User: The target is an NlpC/P60 domain-containing protein, possibly just one domain of it, and the binder is a 64-residue minibinder.

Target sequence: MHKMNEPKNDSLGNQIVTEAIEWLGTPWFHGQSLKGIGTDCVGFIAGVGIKVGFLPHDFILENYERIPRNNFLVKLLDRLLDRVEGDLCKGDVLMFRKSGVNGHVGIYLGGGEYIHADSINGVIKTYIHECPPVLVYRVPVSGVVKL

Starting binder sequence: MSEEGRRPTRRERAMMAWLVRVVAELGASPADLRRAERLLRRFERGFSQEDIREIFRILKRLVA

Modelled complex:
């Protein structure tokens, strides 16, 4: 007998990937989160999360700088999601370090690819081996962010 | 703010113009479209992140 219950994160992971792909080609604009019109990397994660339901509908990111200070994004993701180690799963939120700052995020698609809002190219896919993440986050098993 | 007030690049002007076209395509009121067009002209004279934010405030209302 096959297990009939899939892990909740696997099912939610597929929903996250399905939604995230709809944002491909969205131009980059700081502080924005409008599918097809404009987003930045944090706004992209937030927009996907609200749509699929792991973030509350009234979730608001207050003023944040283009280059985050004091590890703002790490602190935010630590409060909302679970840090994980081991194999990547579809829908995982990947943290990248650029120029000494943990300031870029994307969503793992499976197959060695992630999707992210790049400041030059907008929302694009990139291969993981070109720029491996420094931290990996997963939506809690409950299917919603922590308090 | 070293970025404020500089001449916007060709790409930045094209992107702002595209946002104004999206305002029109989403069925903005004549007043909102005129405001978007004024923001584009202001932006062409000097880059301002606030002009971009104001266009997005219009767009958010239209997609809500």
């Amino acid at each position: 007998m096959h297990k009939m219950n899939e892990p909740k994160n696997d099912s939610l992971g597929n929903q996250i990937v399905t939604e995230a792909i709809e944002w491909l080609g969205t131009p980059w604009f700081h502080g924005q989160s409008l599918k097809g019109i404009g987003t930045d990397c944090v706004g992209f994660i937030a927009g996907v999360g609200i749509k699929v339901g792991f973030l509350p509908h009234d979730f608001i990111l207050e003023n944040y700088e283009r280059i985050p200070r004091n590890n703002f994004l790490v602190k935010l993701l630590d409060r909302l999601l679970d840090r994980v180690e081991g194999d990547l799963c579809k829908g995982d939120v990947l943290m990248f370090r650029k120029s000494g700052v943990n300031g870029h995020v994307g969503i793992y698609l499976g197959g060695g690819e992630y999707i992210h809002a790049d400041s030059i190219n907008g929302v694009i896919k990139t291969y993981i081996h070109e720029c491996p993440p420094v931290l990996v986050y997963r939506v809690p098993v409950s299917g919603v962010v922590k308090l | 703010m070293s970025e404020e007030g500089r001449r916007p690049t060709r790409r930045e002007r094209a992107m702002m113009a595209w946002l104004v076209r999206v305002v029109a395509e989403l069925g903005a009121s004549p007043a909102d479209l005129r405001r978007a067009e004024r923001l584009l002209r202001r932006f062409e004279r000097g880059f301002s992140q606030e002009d971009i934010r104001e266009i997005f405030r219009i767009l958010k209302r239209l997609v809500a």

Where does the binder sit?

Reply: It sits on target loops that include Pro27 to His30, Gln32, Leu34, Gly36 to Gly38 and Ile120, facing them with its first and third helices. All structures and binding effects here are computational predictions, with no experimental measurements behind them. Each design is built on, and compared with, the best so far, called the incumbent.

User: Tell me if p.Phe56Trp compromises binding.

Reply: Yes, predicted binding is severely compromised. Binder Phe56, on helix 3, nestles among target Phe29, Gln32, Leu34, Ile37 and Gly38. With tryptophan there, the binder has no reliable placement. The larger double ring probably does not fit that space.

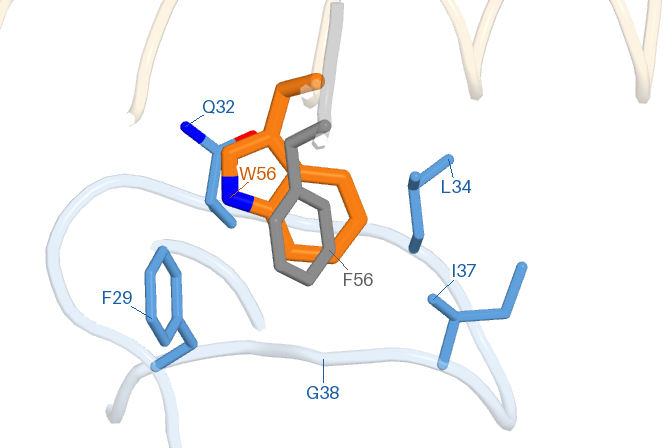
The p.Phe56Trp edit beside target Phe29, Gln32, Leu34, Ile37 and Gly38, with the old side chain gray, the new one orange and target residues blue. Dashes in these pictures mark polar contacts in a single prediction; a bond that most other predictions lack is treated as absent in the text.

User: How would you characterise the impact of p.Val22Leu/p.Lys60Thr on the bound state?

Reply: The modelled bound state is destabilised. On helix 1, Leu22 rests against target Ile37 as valine does. On helix 3, the long Lys60 lies along target Leu34, which the shorter threonine only grazes. That lost packing may matter, but the edits' effects cannot be separated.

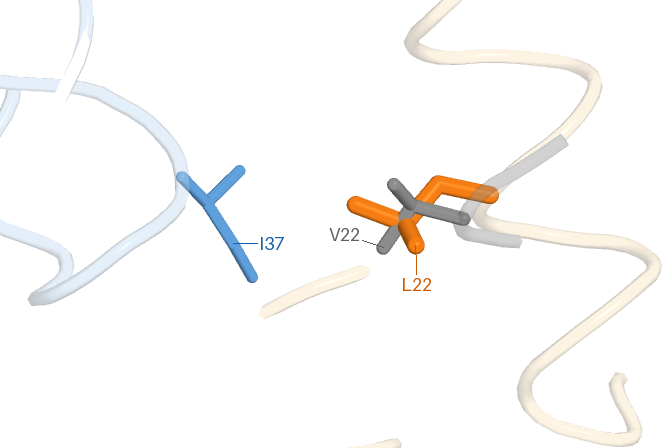
The p.Val22Leu edit beside target Ile37.

User: Which direction does the affinity for the target move with p.Phe56Val?

Reply: Sharply downward, in the prediction. The ring's contacts with target Phe29, Leu34, Ile37 and their neighbours give way to an uncertain binding mode. Valine is hydrophobic too, but presumably too short to span them.

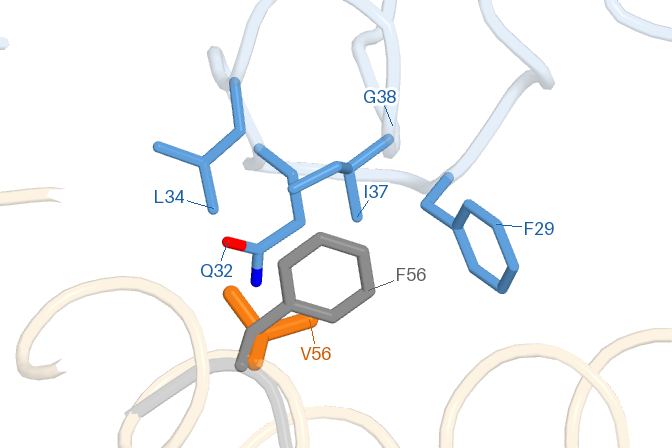
The p.Phe56Val edit, laid onto the earlier design's pose, with target Phe29, Gln32, Leu34, Ile37 and Gly38.

User: Identify the impact of p.Val22Thr on the binding strength of this binder.

Reply: Predicted binding strength increases, and this design becomes the incumbent. Threonine keeps valine's shape and its contact with target Ile37 while swapping a methyl for a hydroxyl. A partly polar group may suit this spot, though no new hydrogen bond appears to explain the gain.

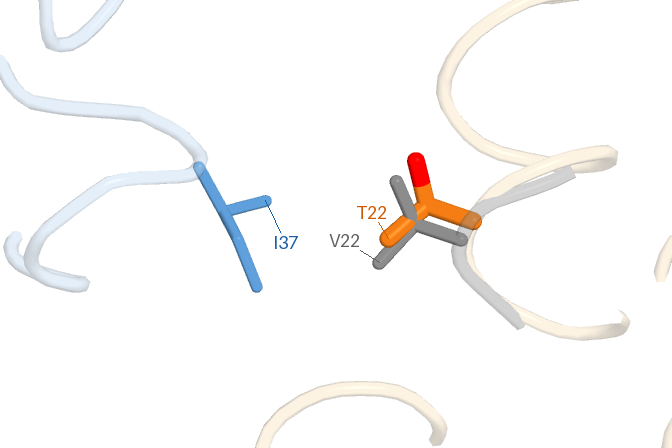
The p.Val22Thr edit beside target Ile37.

User: Assess whether the p.Leu19Phe variant is likely to gain or lose affinity for the target.

Reply: It is predicted to lose a great deal. Binder Leu19, on helix 1, presses against target Phe29, and with phenylalanine no convincing complex emerges. Aromatic rings can pair well, but there may be no room for another here.

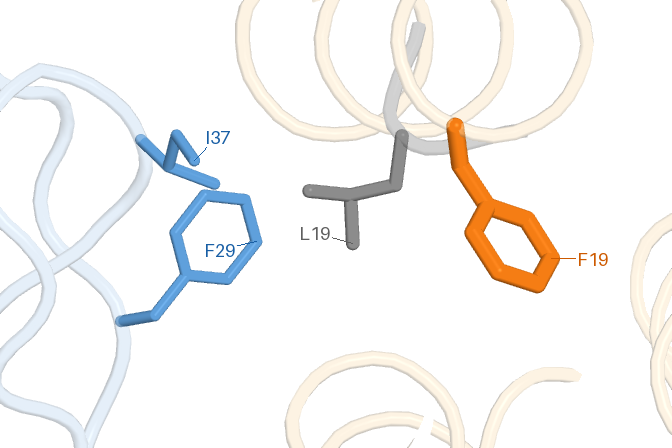
The p.Leu19Phe edit with target Phe29 and Ile37.

User: Tell me if p.Arg11Met compromises binding.

Reply: Yes, computed binding suffers badly. Binder Arg11, on helix 1, hydrogen-bonds to the backbone of target Ile120. Methionine's side chain cannot donate that bond and makes no lasting contact, which suggests that arginine's polar tip is an important anchor.

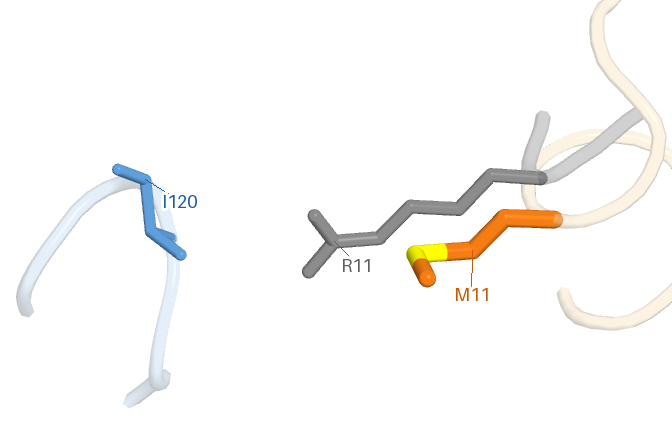
The p.Arg11Met edit beside target Ile120.

User: How would you characterise the impact of p.Thr22Ile on the bound state?

Reply: The predicted bound state is strongly destabilised. Although larger than threonine, isoleucine only brushes target Ile37, and binder Leu59 loses the contact it has with Ile37 in the incumbent. The extra bulk may nudge the helices out of position.

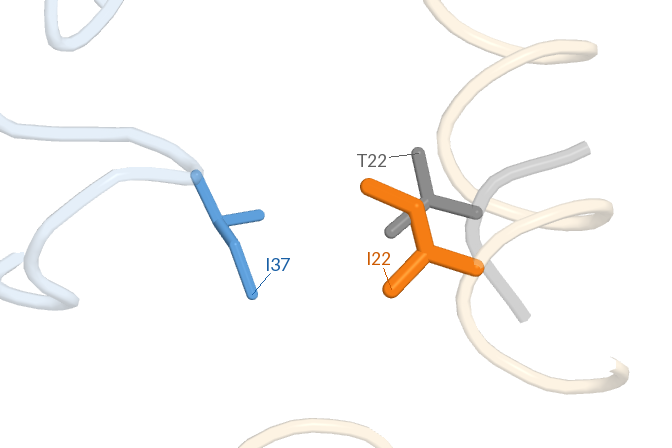
The p.Thr22Ile edit beside target Ile37.

User: Which direction does the affinity for the target move with p.Phe56Tyr?

Reply: Predicted affinity moves far downward. Tyrosine adds only a hydroxyl to the ring that sits among target Phe29, Gln32, Leu34, Ile37 and Gly38, yet the binder no longer docks reliably. With the tryptophan and valine results, this implies a snug site suited to a plain phenyl ring.

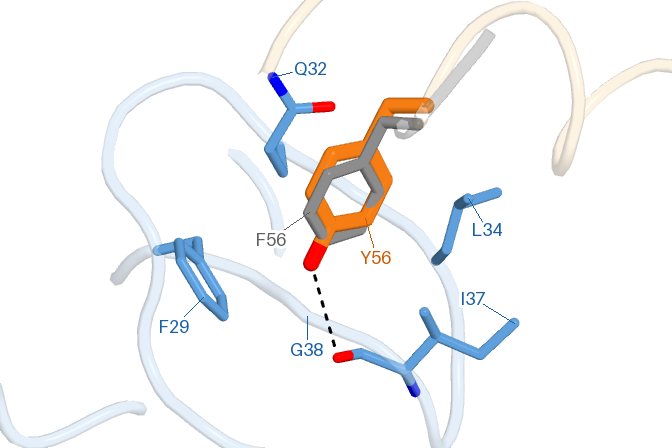
The p.Phe56Tyr edit with target Phe29, Gln32, Leu34, Ile37 and Gly38.

User: Identify the impact of p.Trp18Tyr/p.Phe47Tyr on the binding strength of this binder.

Reply: Modelled binding strength increases, so both edits enter the incumbent alongside Thr22. On helix 1, Trp18 lies against target Pro27 and Ile37. Tyr18 keeps those contacts, reaches Phe29 and hydrogen-bonds to the Ile37 backbone, although binder Leu59 loses its packing against Ile37. Binder position 47, in a loop, has no persistent target contact before or after. Tyr18 is thus the likelier contributor, but no design isolates it.

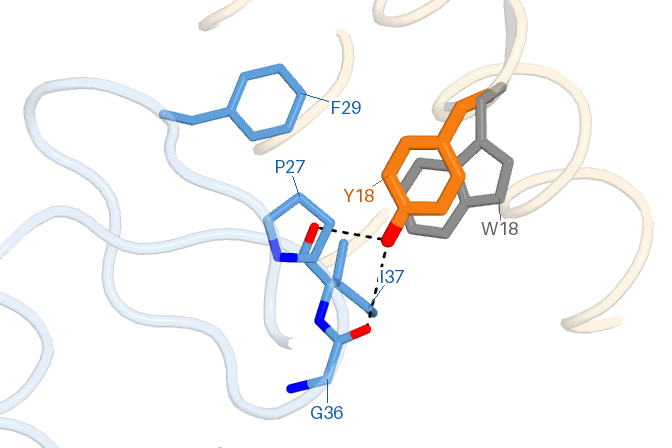
The p.Trp18Tyr edit with target Pro27, Phe29, Gly36 and Ile37.

User: Assess whether the p.Met15Tyr variant is likely to gain or lose affinity for the target.

Reply: A heavy loss is predicted. Binder Met15, on helix 1, rests on target Phe29. Tyr15 touches Pro27 as well and hydrogen-bonds to the Ile37 backbone, while binder Lys60 gains a hydrogen bond to target Gln32. However, binder Tyr18 loses its own bond to that backbone and its contacts with Pro27 and Phe29. The tyrosines appear to compete for the same spot.

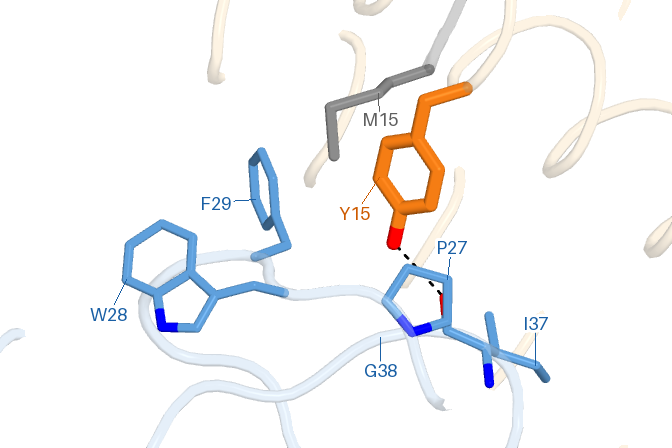
The p.Met15Tyr edit with target Pro27, Trp28, Phe29, Ile37 and Gly38.

User: Tell me if p.Leu19Ile/p.Leu26Phe compromises binding.

Reply: Yes, severely, according to the prediction. In the incumbent's helix 1, Leu19 contacts target Phe29 and Leu26 skims target Ile37. The variant has no dependable bound arrangement. Isoleucine's branching near the backbone or phenylalanine's bulk could each be responsible.

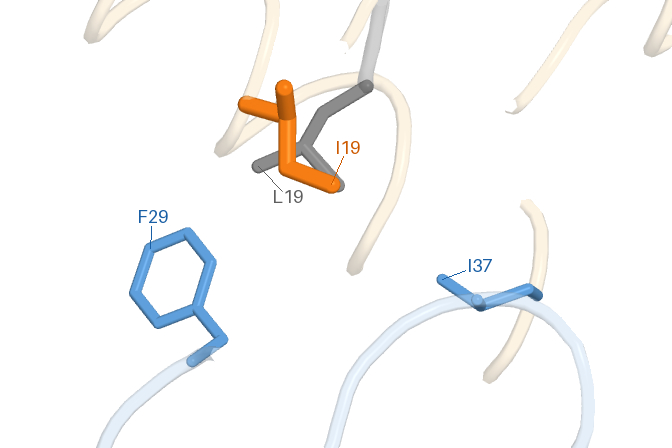
The p.Leu19Ile edit with target Phe29 and Ile37.

User: How would you characterise the impact of p.Val63Ala on the bound state?

Reply: The computed bound state is essentially unaltered, and the incumbent stays. Binder Val63, at the end of helix 3, leans on target Leu34, whereas alanine only lightly touches Leu34 and Ile37. This peripheral packing seems to contribute little.

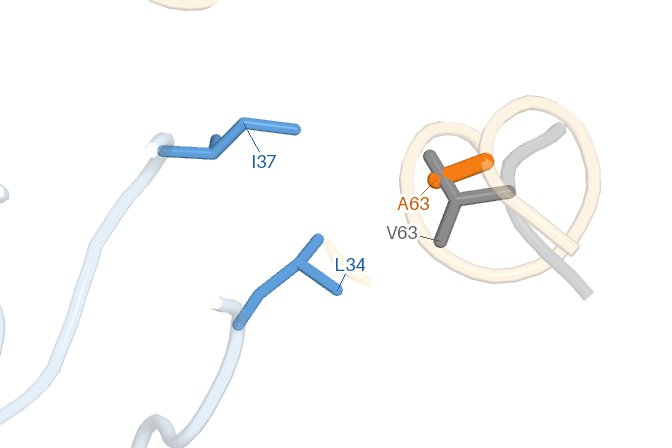
The p.Val63Ala edit with target Leu34 and Ile37.

User: Which direction does the affinity for the target move with p.Thr22Arg/p.Lys60Glu?

Reply: Predicted affinity stays about where it is, so neither edit is kept. Arg22 trades threonine's packing against target Ile37 for a hydrogen bond to the Gly36 backbone, and binder Leu59 regains contact with Ile37. Glu60 lies against target Leu34 as lysine does, despite the opposite charge. Length may matter more than charge there, though the edits could offset each other.

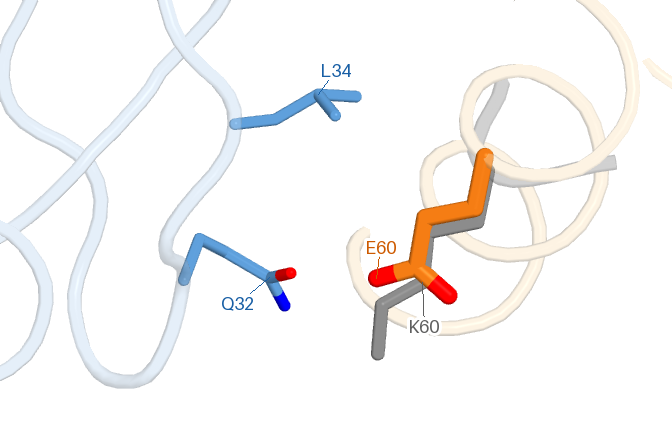
The p.Lys60Glu edit with target Gln32 and Leu34.

User: Identify the impact of p.Met15Phe/p.Arg53Gln on the binding strength of this binder.

Reply: Predicted binding strength decreases steeply. Binder Met15 sits on target Phe29, and Arg53, on helix 3, has only glancing contact with target Gln32. After the edits, the binder's position is uncertain. A ring at 15 may crowd binder Tyr18, as tyrosine seems to, but a cost from losing Arg53 cannot be excluded.

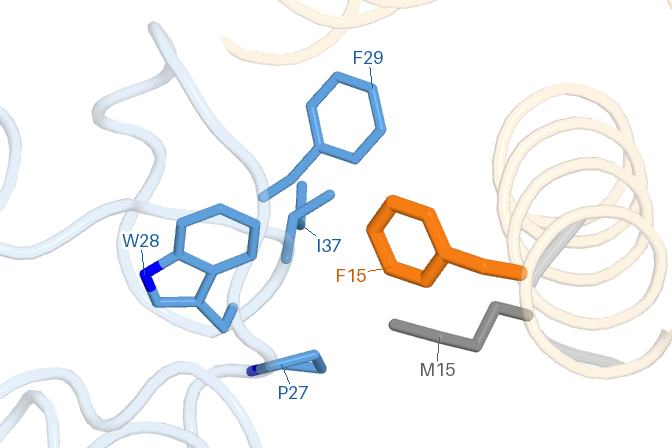
The p.Met15Phe edit with target Pro27, Trp28, Phe29 and Ile37.

User: Assess whether the p.Ile52Val/p.Phe56Tyr variant is likely to gain or lose affinity for the target.

Reply: It is expected to lose much of its affinity. In the incumbent's helix 3, Ile52 just grazes target Phe29, while Phe56 fills the space beside it. The variant yields no trustworthy pose, like the earlier design with Tyr56 alone. Trimming position 52 does not rescue the tyrosine, and valine's own effect remains unknown.

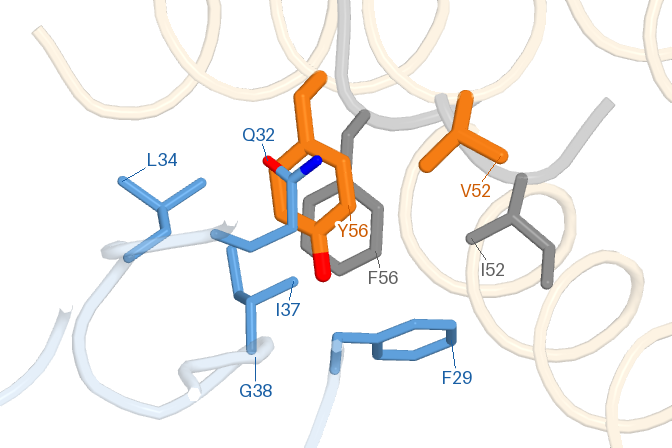
The p.Ile52Val/p.Phe56Tyr edits with target Phe29, Gln32, Leu34, Ile37 and Gly38.

User: Tell me if p.Arg11Ser/p.Met15Ile compromises binding.

Reply: Yes, modelled binding is greatly weakened. The incumbent's Arg11 both touches target Ile120 and hydrogen-bonds to its backbone, and Met15 contacts target Phe29. The variant finds no well-defined placement. Serine is probably too short to replace arginine, and isoleucine is less flexible than methionine, so either could contribute.

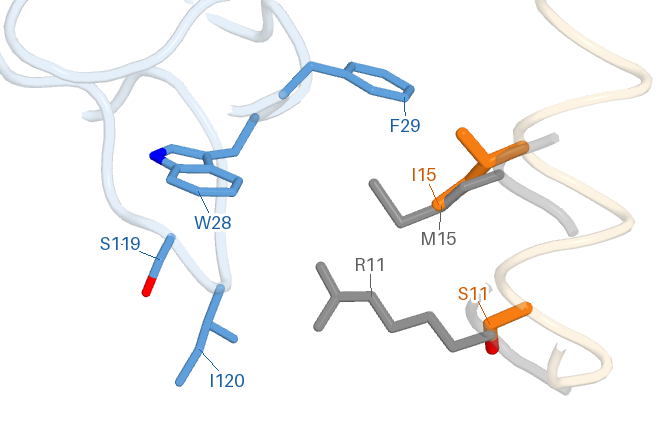
The p.Arg11Ser/p.Met15Ile edits with target Trp28, Phe29, Ser119 and Ile120.

User: How would you characterise the impact of p.Met15Lys on the bound state?

Reply: The predicted bound state is stabilised, making this design the incumbent. Lysine preserves methionine's packing against target Phe29 and adds a hydrogen bond to the backbone of target Trp28. Its slender chain plausibly fits where bulkier shapes do not, while its amino tip can reach a backbone carbonyl.

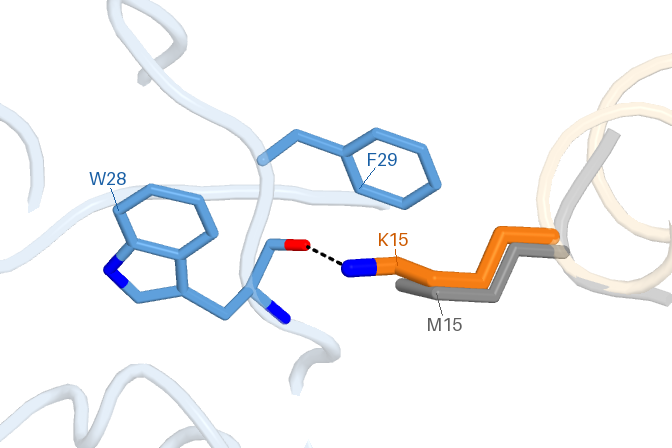
The p.Met15Lys edit with target Trp28 and Phe29.

User: Which design is best overall?

Reply: The one carrying p.Met15Lys/p.Trp18Tyr/p.Val22Thr/p.Phe47Tyr. It is predicted to bind far better than the starting design, with a confidently modelled interface.

Final binder sequence: MSEEGRRPTRRERAKMAYLVRTVAELGASPADLRRAERLLRRFERGYSQEDIREIFRILKRLVA

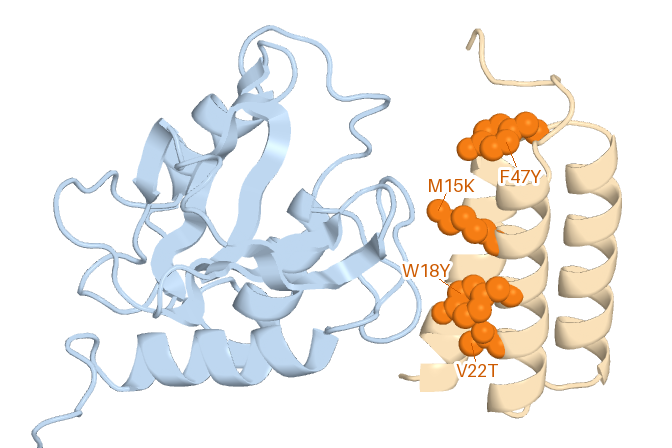
The whole final complex, with the target pale blue, the binder pale orange and the side chains that differ from the start as orange spheres.

User: What does this target want from a binder?

Reply: The predictions favor close packing around target Phe29 and Ile37, combined with hydrogen bonds to the loop backbones. At the centre, they favor phenylalanine at binder position 56 and leucine at 19, with Ile52 also meeting target Phe29.

Around that core, they favor side chains that can donate hydrogen bonds. Binder Arg11 reaches the backbone of target Ile120, Lys15 that of Trp28, and Tyr18 that of Ile37, with Lys15 and Tyr18 also packing against Phe29. The unedited Gln49 bonds to the target's His30 backbone in the final model, though its contribution is untested. Small, partly polar threonine suits binder position 22, and a long side chain at 60 appears to suit target Leu34. Position 63 tolerates alanine.

The predictions argue against enlarging, shrinking or hydroxylating Phe56, putting a ring at 19 or at 15 beside Tyr18, placing larger hydrophobic residues at 22, and giving up Arg11's hydrogen bond. They favor new contacts that leave the neighbouring anchors in place.